The target is the transcription elongation factor GreA/GreB C-terminal domain-containing protein from Bacteroidota.

Target sequence: MVKLKNLNNNSTMEYQIVSESEADLKQKKLSISTPIAKGLLGKVVGDKVEVKVPSGIMKFEILEISL

Starting minibinder: SMDELVMLLDGFLADQIERVEAGRPALRRALRQMRDLVEDGIREATRRRDIRRARIARRVVRSAARQIERGPRDLARVLRRIRRRAKRAFARVQ

All structures and binding changes here were predicted by computer, not measured.

The first mutant was Q33W, in the binder's second helix. Gln33 had hydrogen-bonded to the target's Asp24 and Leu25 backbone and rested against Leu25 and Lys26. Compared with the reference, the best design so far, it was expected to bind more weakly. No reliable pose emerged, perhaps because tryptophan's bulky ring could not reproduce the amide's hydrogen bonds.

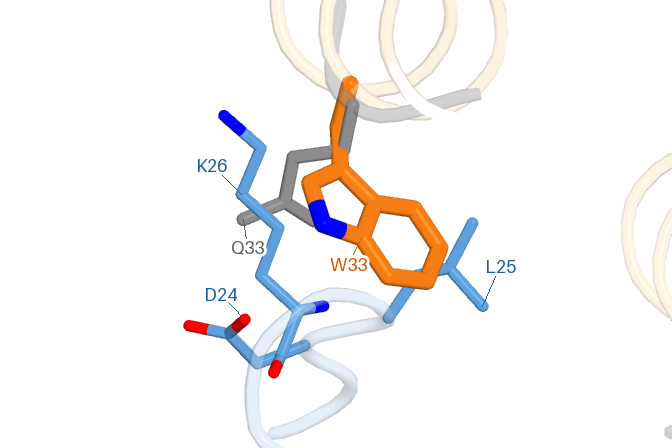
Q33W overlaid on the earlier pose near target Asp24, Leu25 and Lys26, with the old side chain gray, the new one orange and target residues blue. In every panel, a dashed line is a polar contact in that particular model; the text counts only contacts that most of the models share.

Next came D3E+D15G+K87R. Binder Asp3 had grazed target Ser55 and Met58, Asp15 had hydrogen-bonded to target Ser31 and Ser33, and Lys87 had leaned on target Pro54. The combination was predicted to harm binding. Its placement was uncertain; glycine may have loosened the first helix, though no swap was isolated.

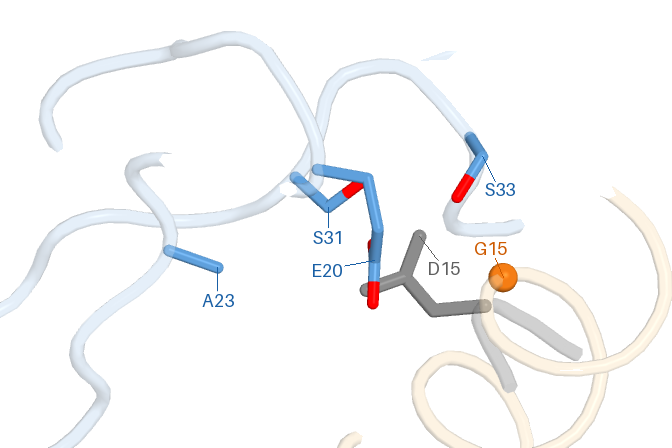
D15G near target Glu20, Ala23, Ser31 and Ser33.

In D10N+V20A+K87E, binder Asp10 and Lys87 had both touched target Pro54, while Val20 had no lasting contact. The modelled hold was looser than the reference's. Without a trustworthy pose, the contacts offered no explanation.

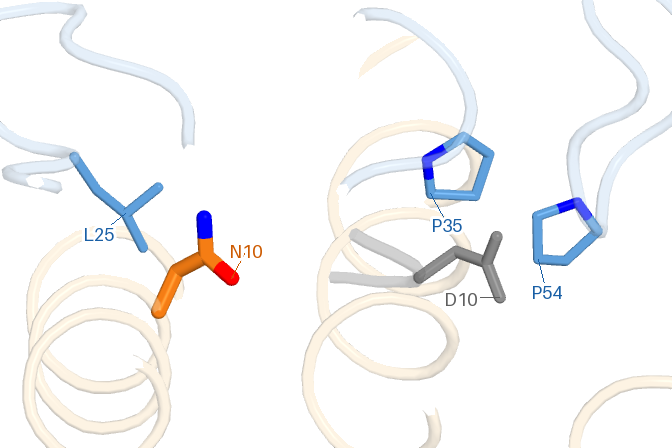
D10N overlaid on the earlier pose, with target Leu25, Pro35 and Pro54.

E18H replaced a first-helix glutamate that had formed a salt bridge with target Lys38. On this prediction, binding weakened. The complex was poorly defined, and mostly neutral histidine was probably a poor partner for the lysine.

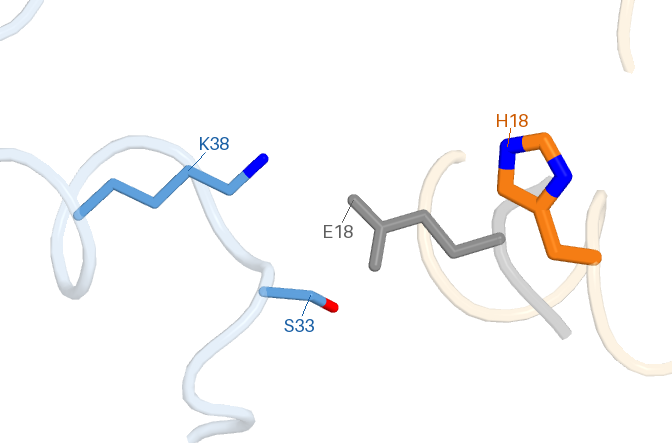
E18H beside target Ser33 and Lys38.

E4S shortened a busy residue: binder Glu4 had packed against target Met13, hydrogen-bonded to Tyr15 and paired with Lys28. The mutant was predicted to associate less readily, and found no convincing position. Serine presumably lacked the reach and charge for those jobs.

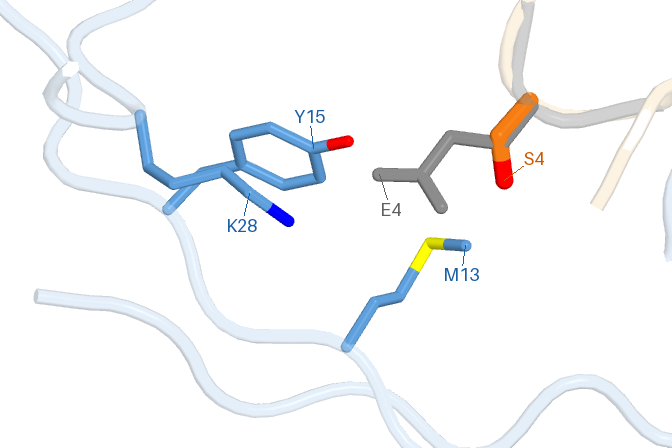
E4S overlaid on the earlier pose, with target Met13, Tyr15 and Lys28.

L8V+E18D+F90I altered the binder's Leu8, which lay against target Tyr15, Glu18, the partner of target Lys38, and Phe90, which covered target Pro54. Weaker binding was expected, and the pose was unresolved. Each swap kept the broad chemistry but shrank the side chain, so lost reach was a plausible shared cause.

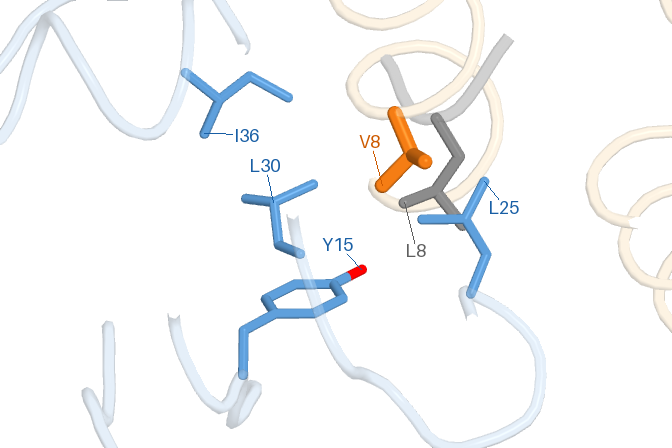
L8V near target Tyr15, Leu25, Leu30 and Ile36.

L8Q changed only the leucine next to target Tyr15. It was computed to be detrimental, with no dependable arrangement of the chains. A polar amide likely suited the aromatic ring less well than leucine's hydrocarbon did.

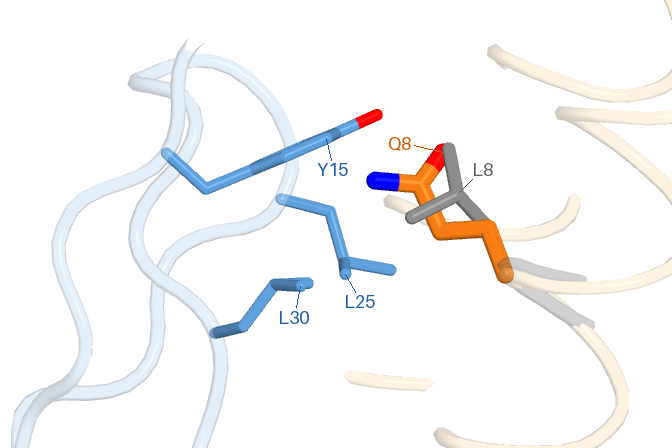
L8Q overlaid on the earlier pose, with target Tyr15, Leu25 and Leu30.

E4Y+D36E+K87F involved two binder salt bridges, Glu4 to target Lys28 and Asp36 to target Lys26, plus Lys87's contact with target Pro54. The predicted grip slackened, and the docking was doubtful. Losing the charge at position 4 may have mattered, but the other swaps could have contributed.

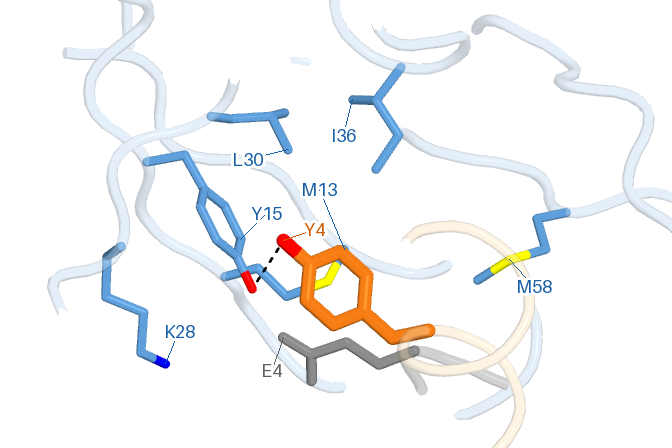
E4Y among target Met13, Tyr15, Lys28, Leu30, Ile36 and Met58.

In M7V+L37Y+K87I, binder Met7 had nestled among target Tyr15, Ile36, Val53 and Met58, while Leu37 had touched target Leu25 and Lys87 target Pro54. The prediction was for weaker binding, without a settled pose. Short, branched valine may have underfilled the hydrophobic patch, although it was not tested alone.

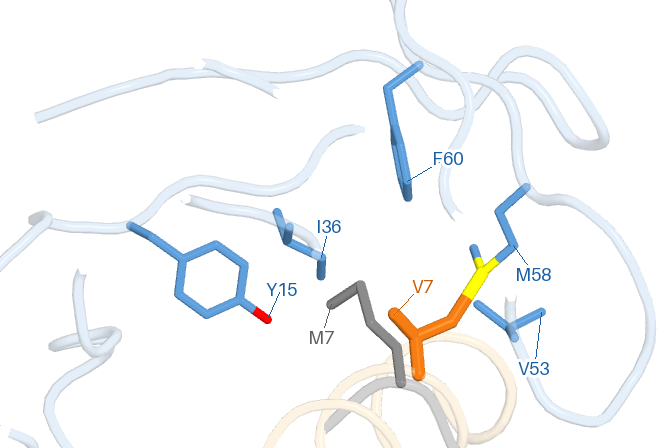
M7V facing target Tyr15, Ile36, Val53, Met58 and Phe60.

D15S removed a binder acid that had hydrogen-bonded to target Ser31 and Ser33 but sat near the like-charged target Glu20. This mutant was modelled as associating less readily and could not be placed with confidence. Removing the repulsion was apparently not enough; serine, like glycine, perhaps offered too little in return.

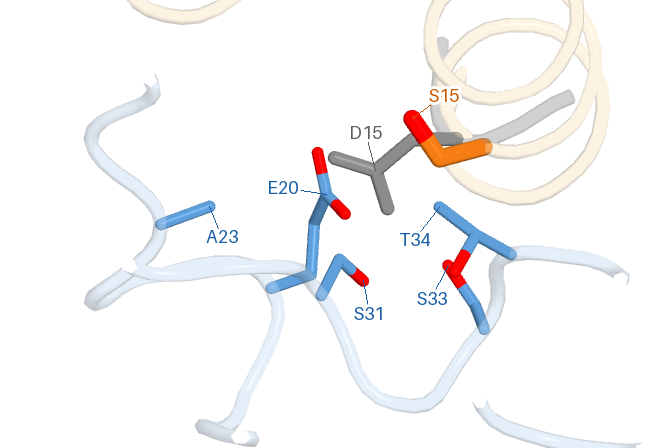
D15S near target Glu20, Ala23, Ser31, Ser33 and Thr34.

E4K+M34Q+K87N changed binder Glu4, paired with target Lys28, along with Met34 on target Leu25 and Lys87 on target Pro54. It was expected to bind less tightly than the reference. No clear pose formed. Lysine facing lysine could have repelled, and glutamine made a greasy contact polar, but the effects were inseparable.

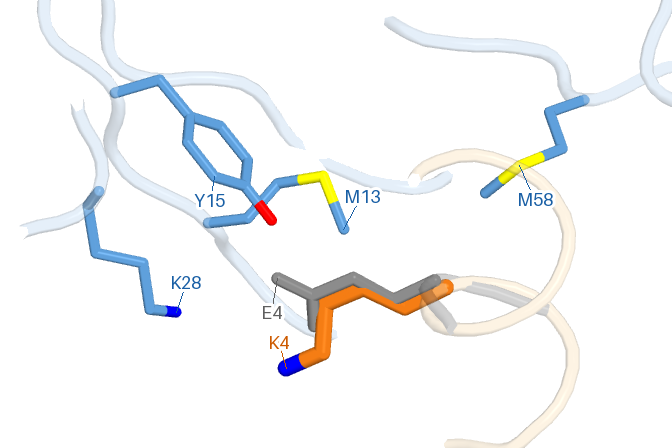
E4K overlaid on the earlier pose, with target Met13, Tyr15, Lys28 and Met58.

In V6A+R19P+A91G, binder Val6 had packed on target Pro54 and Ala91 had brushed it, while Arg19 had lain against target Glu20 with a backbone hydrogen bond. The set was predicted to be unfavorable, and its binding mode was unclear. Proline and glycine both tend to destabilize helices, which was one possible cause.

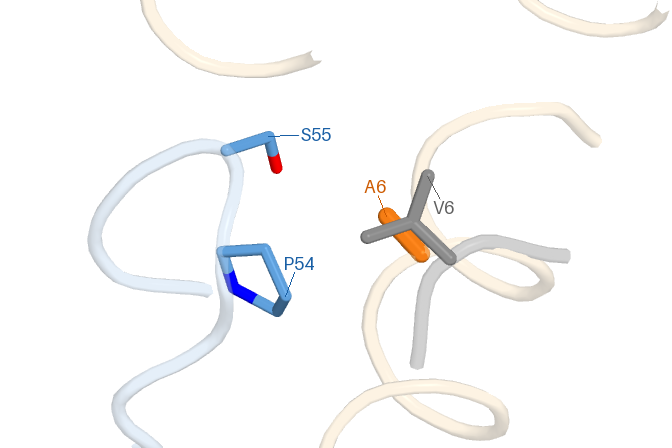
V6A beside target Pro54 and Ser55.

D3W enlarged a binder residue that had only skimmed target Ser55 and Met58. The computed hold loosened, with no credible pose. The sparse original contacts did not explain this, though tryptophan may have crowded the site.

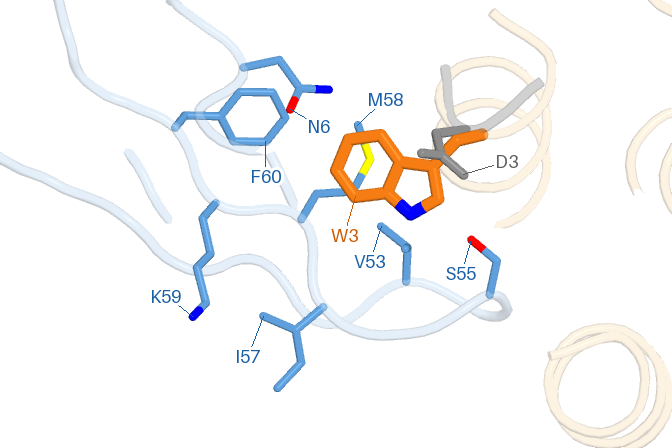
D3W overlaid on the earlier pose, with target Asn6, Val53, Ser55, Met58 and neighbors.

V6I+D15V+V20A changed binder Val6 on target Pro54, Asp15 by the target's serines and Glu20, and Val20, which lacked a steady partner. Binding was predicted to strengthen, and this became the reference. Ile6 touched target Pro54 and Ser55, Val15 packed against target Ser33 and Thr34, and binder Met7 gained target Phe60. Ala20 stayed clear. Valine plausibly removed the repulsion while supplying packing that glycine and serine could not, but the credit belonged to the trio.

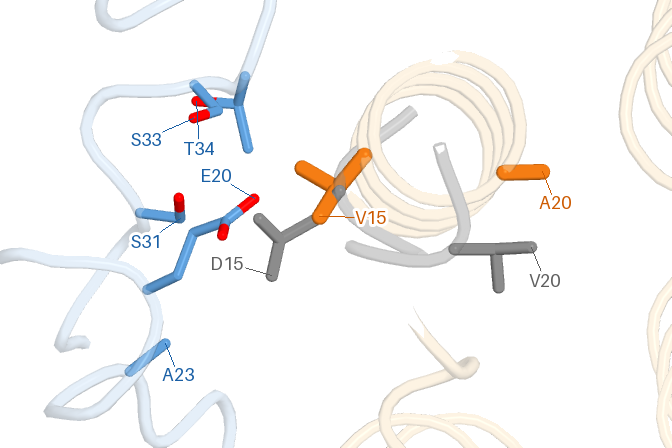
D15V and V20A, with target Glu20, Ala23, Ser31, Ser33 and Thr34.

On that background came D10N+R48P+K87E. Binder Asp10 and Lys87 had lain against target Pro54; Arg48, in the third helix, had no steady contact. The mutant was predicted to associate more readily, and all three swaps were carried forward.

Asn10 hydrogen-bonded to the target's Lys52 backbone and packed on Val53 and Pro54. Glu87 kept the contact with that proline, and Pro48 made none. Binder Asp3 gained a hydrogen bond to target Asn6 and contact with Met58. Ile6 traded target Pro54 for Val53, Met7 lost target Val53, and Glu18 lost a hydrogen bond to target Ser33. Asparagine's amide can donate a hydrogen bond, which may have helped. Yet D10N and K87E had appeared in an earlier losing mutant, so their value seemed to depend on the surrounding sequence.

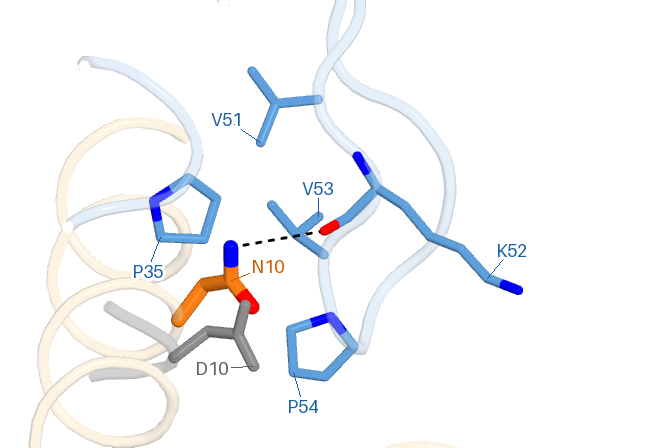
D10N near target Pro35, Val51, Lys52, Val53 and Pro54.

A22R replaced a first-helix alanine with no regular target contact. Much tighter binding was expected, and the swap was kept. Arg22 had no steady partner either. Binder Leu27 gained contact with target Glu20, while Arg29 lost its hydrogen bond to the target's Ala23 backbone. These shifts did not explain so large a gain; an indirect effect on the binder's shape or charge was possible.

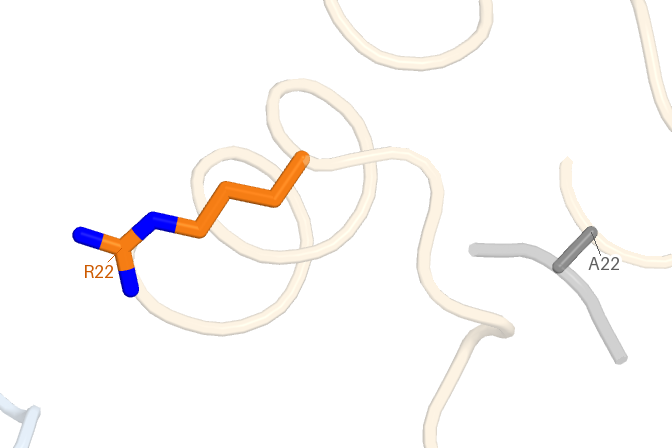
A22R with the old binder overlaid on the new pose, and no target residue close enough to draw.

The best design was therefore V6I+D10N+D15V+V20A+A22R+R48P+K87E, with a confidently modelled interface and far better predicted binding than the start.

Final sequence: SMDELIMLLNGFLAVQIERAERGRPALRRALRQMRDLVEDGIREATRPRDIRRARIARRVVRSAARQIERGPRDLARVLRRIRRRAERAFARVQ

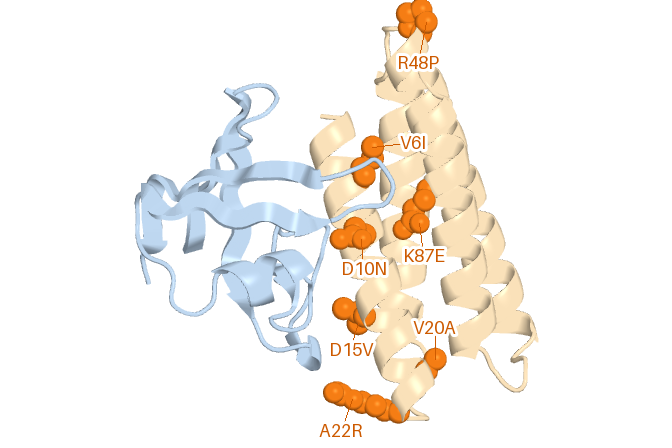
The final complex, with the target pale blue, the binder pale orange and the changed side chains as orange spheres.

For this target, the predictions favored hydrophobic side chains along the binder's first helix: Met7 against target Met13, Tyr15, Ile36 and Phe60, Leu8 against Tyr15, Ile6 by Val53 and Met58, and Val15 by Ser33 and Thr34. Around them, they favored acids at binder positions 4 and 18, facing target Lys28 and Lys38. In the final context, small polar Asp3 and Asn10 supplied hydrogen bonds to target Asn6, Asn9 and the Lys52 backbone.

The second helix held the target's Asp24 to Lys26 loop with the amide of Gln33, the charges of Arg29 and Asp36, and nonpolar Met34 and Leu37. Binder Glu87 and Phe90 covered target Pro54, and Arg22 was strongly favored despite lying off the interface.

Single swaps argued against tryptophan at binder positions 3 and 33, serine at 4 and 15, glutamine at 8 and histidine at 18. All were judged on the starting design, and swaps that lost in one combination could still belong to a better predicted binder in another.